Target, the FeS cluster biogenesis domain-containing protein from Bacteroidota (possibly one domain of it): MKISQKAFEAFDQILREQDIPDASVRIYTVQGCCSPSLQMTVTNKPEPGDQKVEINGLAFYIDSMADAILADVIIDYGTNGFRLERTEKTDN
Starting binder, a nanobody: QVQLVESGGGLVQPGGSLRLSCAASGFTFSNAVMNWYRQVPGQGLEWVTSINSEGNTEYADSVKGRFTVSRDNPKSTVSLQMNSLKPEDTGVYYCMARLPGINLSFHWGQGTQVTVSS

Backbone model:
């Protein structure tokens, strides 16, 4: 999983606005009707099986299915908020 | 429970047009940021466009000028008008909602296939 500088700043701001000690972002999947739903929440309590990832001092807890979905994804932040973008492939 | 249902996909010739629609339920639609994504088989998702709660739009460079996103809050629908379609626009198009609040949630529908071919 990668995050852009803009997404990092947005996550950092969100976490600082929380009145929760040791607040982190949890990224996980929820069973959708026909396709997976990806959810992000603020928590200080990871779930069993979550993988901890640190990016520039920001801590993330990621479930195994979300980790697989995000392997080729950059989390970005545009004018209308968070979005997921495919990483640019440099090899053929 | 959140539900998103895309429709309007199909087969179209290069230079043609399609209008996709996404029906939403299970959340306060007027507060959500609505997005369209597309997926080429064997590759990751590509963000296409978004429209926020105030109606402000943003487009990927690859579709700017050809695609127009709109929302109808009373009907809880978001639409994508696709003009001047190219073969590289082929893919499964997903409607995606980003919900507001302390917890951020991203929900996808099932997708609708768009095929641009001679």
């Amino acid at each position: 999983m990668k995050i852009s500088q803009k997404a990092f700043e947005a996550f950092d701001q969100i976490l600082r606005e929380q009145d929760i000690p040791d607040a982190s972002v949890r990224i996980y999947t929820v069973q959708g009707c026909c396709s997976p739903s990806l959810q992000m929440t603020v928590t200080n309590k990871p779930e069993p099986g979550d993988q901890k990832v640190e990016i520039n001092g920001l801590a993330f807890y990621i479930d195994s299915m979300a980790d697989a979905i995000l392997a080729d994804v950059i989390i970005d932040y545009g004018t209308n908020g968070f979005r997921l973008e495919r990483t640019e492939k440099t090899d053929n | 429970q959140v539900q998103l249902v895309e429709s309007g996909g199909g087969l179209v010739q290069p230079g043609g047009s399609l209008r996709l629609s996404c029906a939403a339920s299970g959340f306060t639609f007027s507060n959500a940021v609505m997005n369209w994504y597309r997926q080429v088989p064997g590759q990751g998702l590509e963000w296409v466009t978004s429209i926020n709660s105030e109606g402000n739009t943003e487009y990927a460079d690859s579709v700017k000028g050809r695609f127009t996103v709109s929302r109808d809050n009373p009907k809880s629908t978001v639409s994508l008008q696709m003009n001047s379609l190219k073969p590289e626009d082929t893919g499964v198009y997903y409607c995606m909602a980003r919900l507001p609040g302390i917890n951020l949630s991203f929900h996808w529908g099932q997708g609708t296939q768009v095929t641009v071919s001679s």

The structures and binding outcomes described here all came from computer prediction; none was measured in a laboratory.

Round 1: S50→D

Counting residues sequentially along the chain, S50 lay in the binder's CDR2, where its side chain hydrogen-bonded to the target's N80. The mutation S50→D put an acidic residue there. Predicted binding was improved, and the mutant became the parent. D50 kept the hydrogen bond and also packed against N80, while the binder's W47 gained contact with the target's E85. The longer, charged side chain probably engaged polar N80 more fully than serine had.

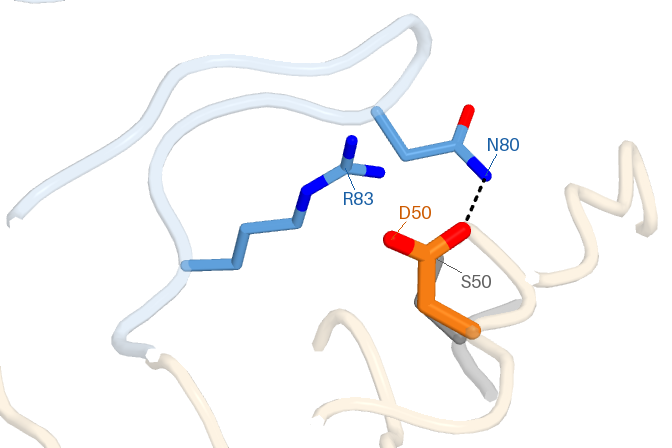
Close-up of S50→D with target residues N80 and R83; the old side chain is gray, the new one orange and the target's residues blue. Dashes in these pictures mark polar contacts in a single prediction; the text follows the consensus of the predictions, so the two can differ.

Round 2: L104→Q

In the parent, L104 sat in CDR3. Its backbone paired with the backbone of the target's M40, and its side chain lay against M40 and F82. L104→Q exchanged a nonpolar side chain for a polar, uncharged one. Predicted binding was unchanged, so the parent stayed. Q104 kept every one of those contacts, perhaps because glutamine is close to leucine in size.

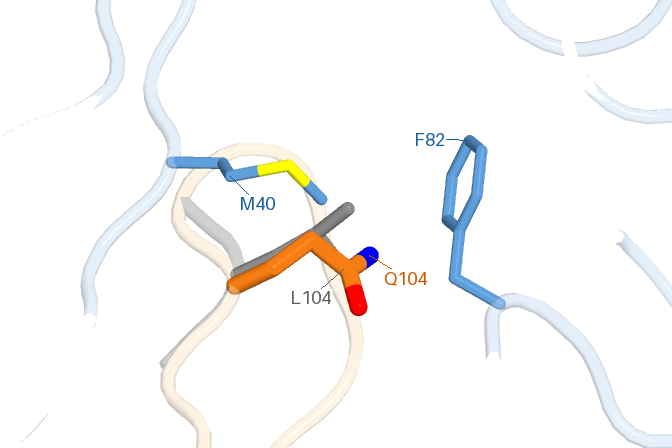
Close-up of L104→Q with target residues M40 and F82.

Round 3: F106→W

F106, also in CDR3, paired backbone to backbone with the target's L38 and packed on L38, M40, F82 and L84. The mutation F106→W kept an aromatic ring but enlarged it. It was predicted to leave binding about where it was, and the parent was retained. W106 held on to the L38 pairing and added a backbone hydrogen bond to S37, but lost F82; nearby, the binder's W108 lost L84. Both side chains are large and aromatic, which may be why the exchange was tolerated.

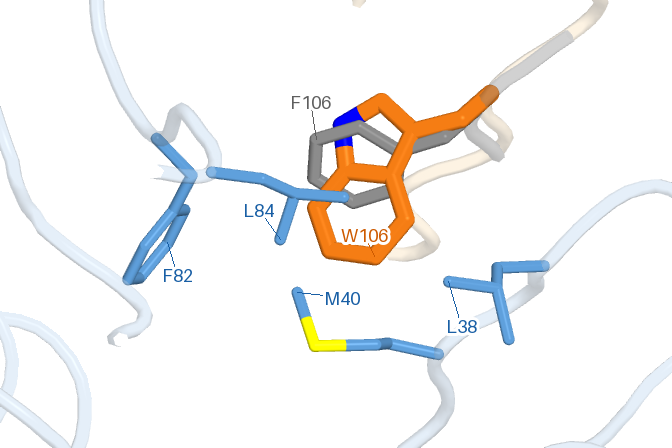
Close-up of F106→W with target residues L38, M40, F82 and L84.

Round 4: L104→R

This round returned to L104, which still paired with M40 and packed on M40 and F82. L104→R introduced a long, positively charged side chain. The mutation was predicted to weaken binding severely, and the parent was kept. The model did not settle on a reliable placement, so there are no new contacts to read. A likely reason is that a positive charge fits poorly against nonpolar M40 and F82, a problem that uncharged glutamine did not pose.

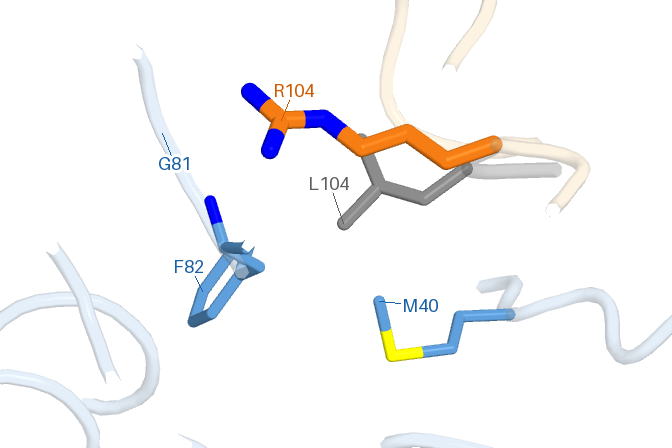
Close-up of L104→R with target residues M40, G81 and F82.

Round 5: H107→Y

H107, near the end of CDR3, packed on the target's S37. H107→Y replaced it with a larger aromatic residue. No real change in binding was predicted, and the parent stayed. Y107 only grazed S37 and Q39. Elsewhere, the binder's I102 gained Q18, while W47 lost E85 and F106 lost L84. These small trades may simply have cancelled out.

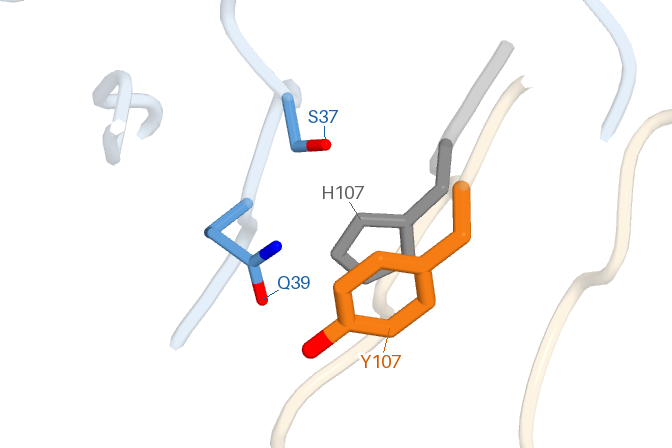
Close-up of H107→Y with target residues S37 and Q39.

Round 6: I102→D

I102 in CDR3 made only light contact with the target's Q18, M40, T41 and V42. I102→D turned this nonpolar residue into an acidic one. Predicted binding was greatly improved, and the mutant became the new parent. D102 itself had no steady contact with the target; instead, the whole pose shifted. The binder's E46 formed a salt bridge with R86, Q43 packed on R86, and L45 packed on P36. R98 gave up its hydrogen bond to the backbone of N80 and its packing on G81 and F82. The gain therefore probably came through the new pose, including its added charge pairing, rather than from direct contact by D102.

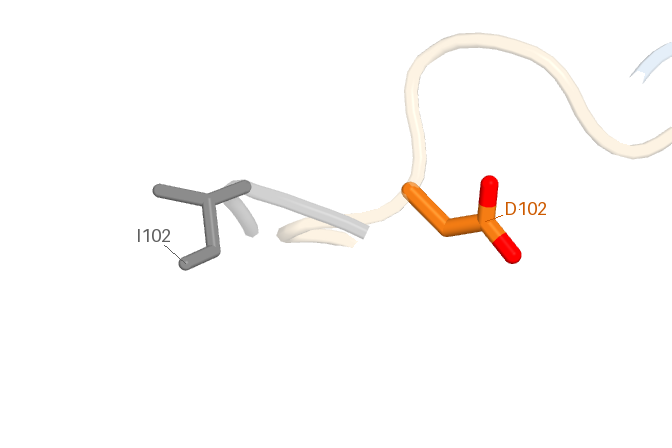
Close-up of I102→D, with the old binder laid onto the new pose; no target residue is close enough to be drawn.

Round 7: N103→I

In the new parent, N103 of CDR3 lightly touched the target's I14 and F82. N103→I made the position nonpolar. Predicted binding was sharply reduced, and the parent was kept. I103 packed on I14, T41 and V42, and the pose shifted again. R98 regained the N80 backbone and G81, and L104 paired with the backbone of M40, but L45 lost P36, W47 lost its backbone pairing with L84, and Y94 lost S35. The new side chain touched more of the target than the old one, so the contacts alone do not explain so large a drop.

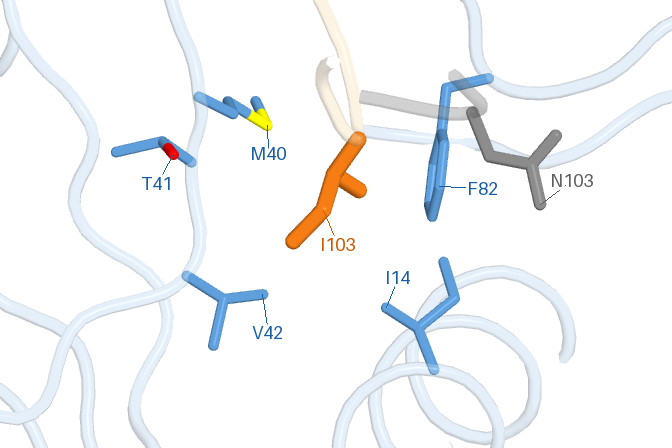
Close-up of N103→I with target residues I14, M40, T41, V42 and F82.

Round 8: T57→S/N103→I/L104→V

Three mutations were made together. T57 in CDR2 had no steady contact, N103 grazed I14 and F82, and L104 packed on F11, I14, M40, T41 and F82. The combination was predicted to weaken binding, though less than N103→I had alone, and the parent stayed. I103 now packed on I14, V25, M40, T41, V42 and F82, and both I103 and V104 paired with the backbone of M40. V104 packed on M40 and F82, S57 brushed N80, and R98 regained N80, G81 and F82. The pose shift cost L45 its contact with P36 and E46 its salt bridge with R86. Losing that charge pairing may have contributed, but the three mutations cannot be separated.

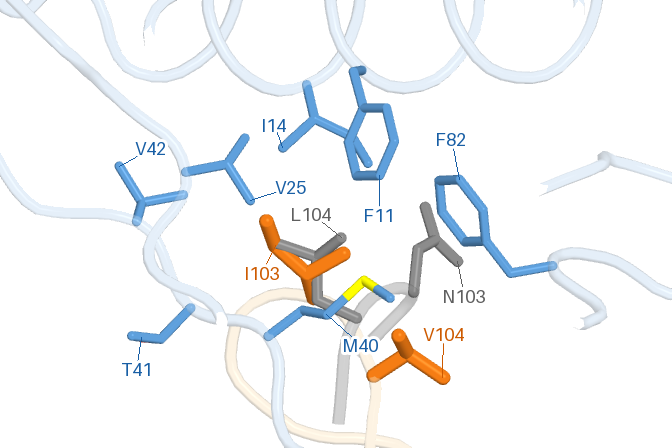
Close-up of N103→I and L104→V with target residues F11, I14, V25, M40, T41, V42 and F82.

Round 9: D50→S/R98→E/F106→L

D50 hydrogen-bonded to and packed on N80. R98 in CDR3 hydrogen-bonded to the backbone of F82, and F106 packed on Q39 and M40, with a backbone hydrogen bond to Q39. The triple mutation reversed the charge at 98, restored serine at 50 and removed the aromatic ring at 106. Predicted binding was sharply reduced, so the parent was kept. S50 held its hydrogen bond but not its packing; E98 kept the F82 bond and packed on G81 and F82; L106 touched only M40. The smaller leucine probably filled less of the space left by phenylalanine, but no single mutation can be blamed.

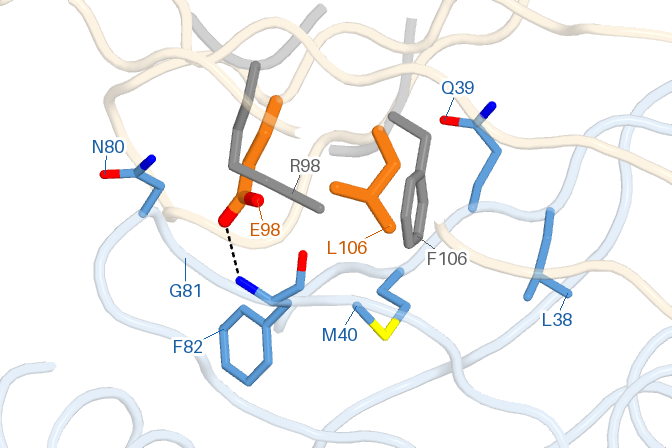
Close-up of R98→E and F106→L with target residues L38, Q39, M40, N80, G81 and F82.

Round 10: V33→Y/N103→I/L104→R

V33 in CDR1 grazed N80, N103 grazed I14 and F82, and L104 packed on F11, I14, M40, T41 and F82. All three were changed at once. The result was another large predicted loss of binding, and the parent remained. Y33 packed on N80 and I103 on F11, I14 and M40, but R104 kept only T41. R98 also lost its bond to the F82 backbone. As in round 4, arginine's charge was probably unwelcome beside nonpolar residues, although this combination does not isolate it.

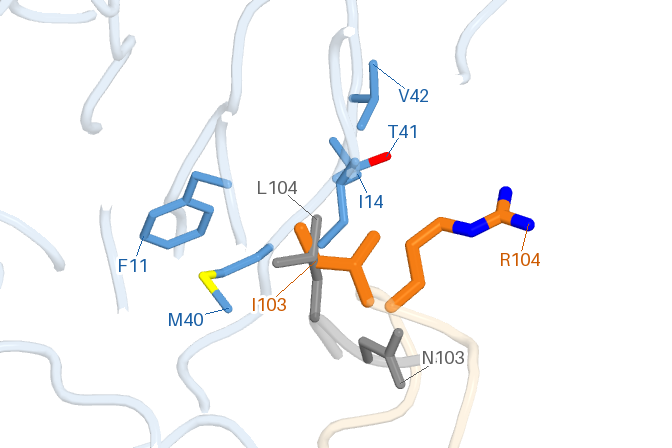
Close-up of N103→I and L104→R, with the old binder laid onto the new pose and target residues F11, I14, M40, T41 and V42.

Round 11: N56→T

N56 in CDR2 reached the target through its own backbone, which hydrogen-bonded to N80. N56→T changed only the side chain. Predicted binding was unchanged, and the parent stayed. T56 made the same backbone hydrogen bond, which probably explains why the exchange mattered so little.

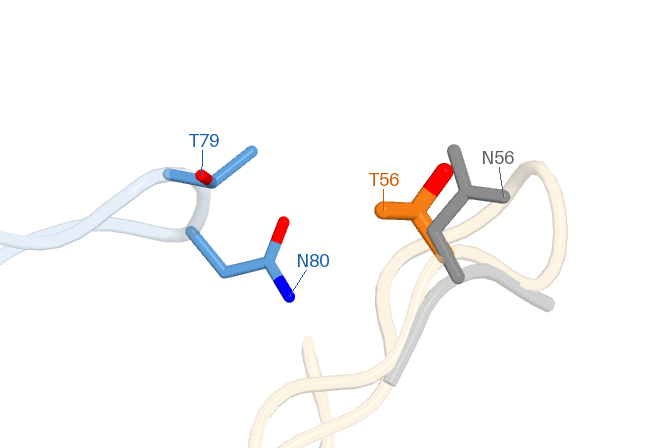
Close-up of N56→T with target residues T79 and N80.

Round 12: R98→S/N103→I/L104→V

R98 hydrogen-bonded to the F82 backbone, N103 grazed I14 and F82, and L104 packed on F11, I14, M40, T41 and F82. This combination repeated two mutations from round 8, with R98→S in place of T57→S. It was predicted to strengthen binding, and became the new parent. I103 packed on F11, I14, V25, M40, T41, V42 and F82; I103 and V104 both paired with the M40 backbone, and V104 packed on M40 and F82. S98 barely met F82. D102 now packed on T41, S105 on Q39, and F106 paired with the L38 backbone, while L45, W47 and Y94 lost contacts. Isoleucine's nonpolar side chain probably suited this largely nonpolar patch, but the gain belongs to the combination.

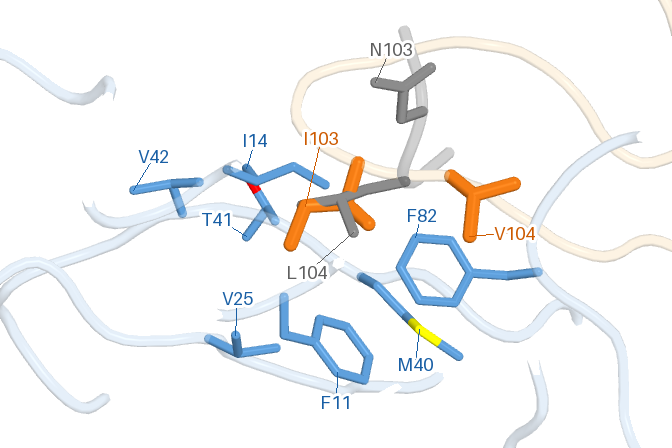
Close-up of N103→I and L104→V with target residues F11, I14, V25, M40, T41, V42 and F82.

Round 13: D50→F/I103→V/F106→Y

D50 still held N80 by a hydrogen bond and packing. I103 covered the nonpolar patch and paired with M40, and F106 paired with L38 while packing on L38, M40, F82 and L84. All three were replaced together. Predicted binding was sharply reduced, and the parent was kept. The model gave no dependable placement, so no new contacts can be described. Phenylalanine's side chain cannot hydrogen-bond to N80 as aspartate's did, which may be part of the cause; the shares of the three remain unknown.

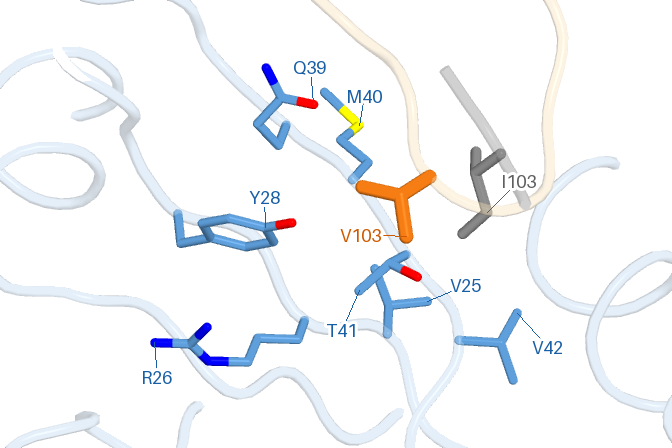
Close-up of I103→V, laid onto the earlier design's pose, with target residues V25, R26, Y28, Q39, M40, T41 and V42.

Round 14: D50→I/D102→L/S105→I

D50 held N80. D102 hydrogen-bonded to T41 and to the backbone of V42, and S105 packed on Q39. The three mutations made all these polar positions nonpolar. They were predicted to weaken binding severely, and the parent stayed. Again the predicted placement was too uncertain to interpret. The new side chains cannot form the hydrogen bonds that both aspartates had made, a plausible reason for the loss, though not one that can be assigned to either position.

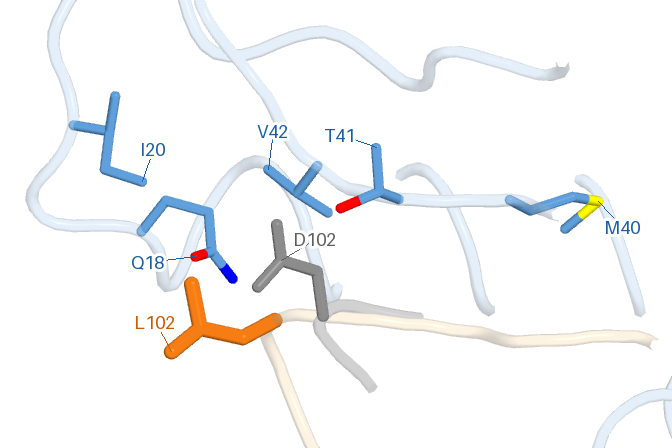
Close-up of D102→L with target residues Q18, I20, M40, T41 and V42.

Round 15: V104→L

V104 paired with the M40 backbone and packed on M40 and F82. V104→L, made alone, restored the starting residue beside I103. Predicted binding was sharply reduced, and the parent was retained. L104 kept all of those contacts, and S105 gained a hydrogen bond to Q39, but D102 no longer packed on T41, and I103 lost F11 and M40. The larger leucine may have crowded its neighbors out of place.

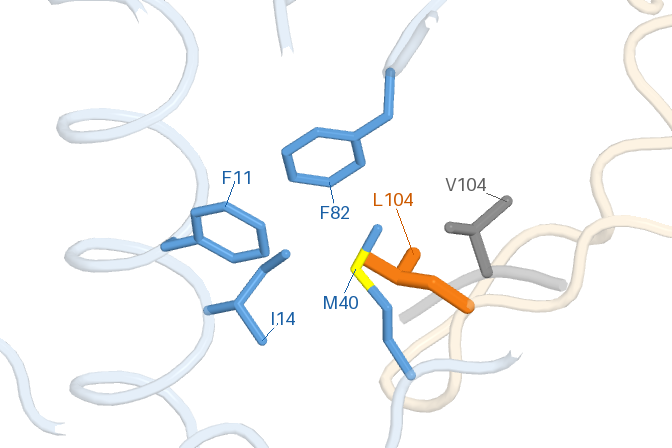
Close-up of V104→L with target residues F11, I14, M40 and F82.

Round 16: E58→H

E58 in CDR2 formed a salt bridge with the target's R83, hydrogen-bonded to T79 and its backbone, and packed on T79. E58→H removed the acidic group. Predicted binding was reduced, and the parent stayed. H58 still packed on T79 and gained a hydrogen bond to N80, but the salt bridge and the T79 hydrogen bonds were gone. Losing the negative charge opposite R83 probably cost more than the new bond returned.

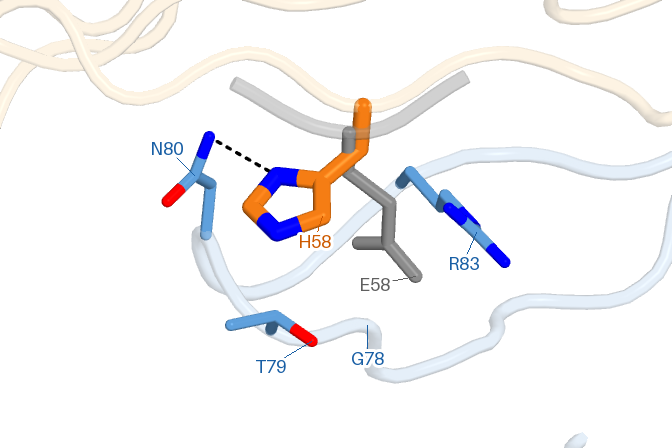
Close-up of E58→H with target residues G78, T79, N80 and R83.

Round 17: T57→S

T57 lightly touched N80. T57→S kept the hydroxyl group and trimmed the side chain. Predicted binding was unchanged, and the parent was kept. S57 made the same light contact, as might be expected from two small, polar residues at the margin of the interface.

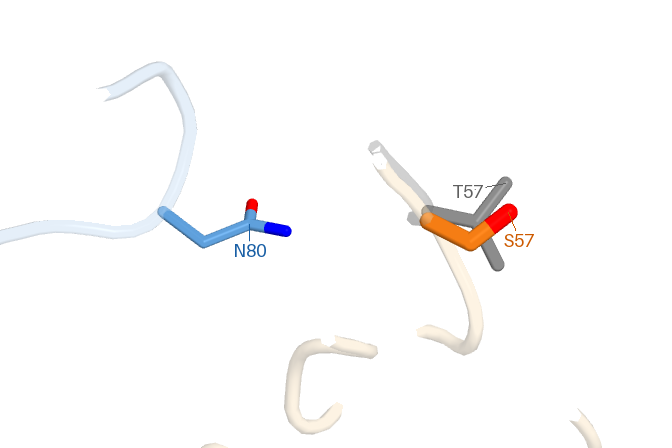
Close-up of T57→S with target residue N80.

The best design

The best design was the parent set in round 12. It carried S50→D, R98→S, I102→D, N103→I and L104→V, and its predicted binding was greatly improved over the start.

Final binder: QVQLVESGGGLVQPGGSLRLSCAASGFTFSNAVMNWYRQVPGQGLEWVTDINSEGNTEYADSVKGRFTVSRDNPKSTVSLQMNSLKPEDTGVYYCMASLPGDIVSFHWGQGTQVTVSS

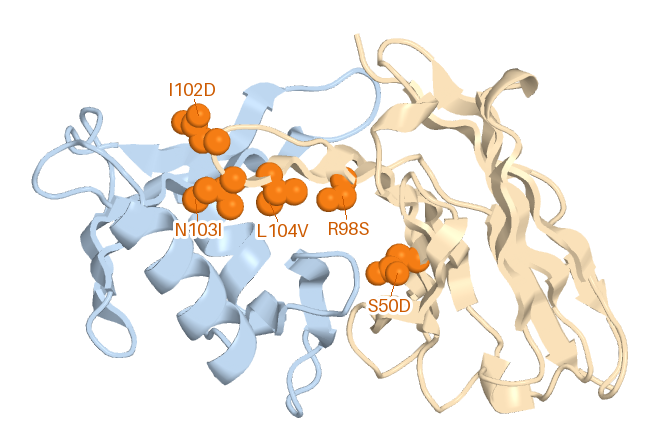
The whole final complex, with the target in pale blue, the binder in pale orange and the side chains that differ from the start as orange spheres.

What this target wants from a binder

The predictions favor a CDR3 that lies along the target's L38 to V42 strand, with a nonpolar side chain at 103 covering F11, I14, V25, V42 and F82. Isoleucine did this well only in combination: beside L104 it fell sharply in both rounds that paired them, while beside V104 it succeeded once R98 was also serine. Position 104 therefore favors compact valine next to I103. Arginine there is best avoided.

Acidic residues are favored at three places: D50 for N80, E58 for R83 and T79, and D102, which helped first through a shifted pose and later touched T41 and V42. Replacements at 50 and 102 after those gains were tested only in groups, so their separate costs are unknown.

At 106, an aromatic residue looks sensible. Tryptophan matched phenylalanine in an early parent, but leucine and tyrosine appeared only in failing combinations. Positions 56 and 57 tolerated small polar changes, and 107 accepted tyrosine early on. In the framework, E46 and Q43 met R86, and Y37 met L84; these went untested, so keeping them is the cautious choice.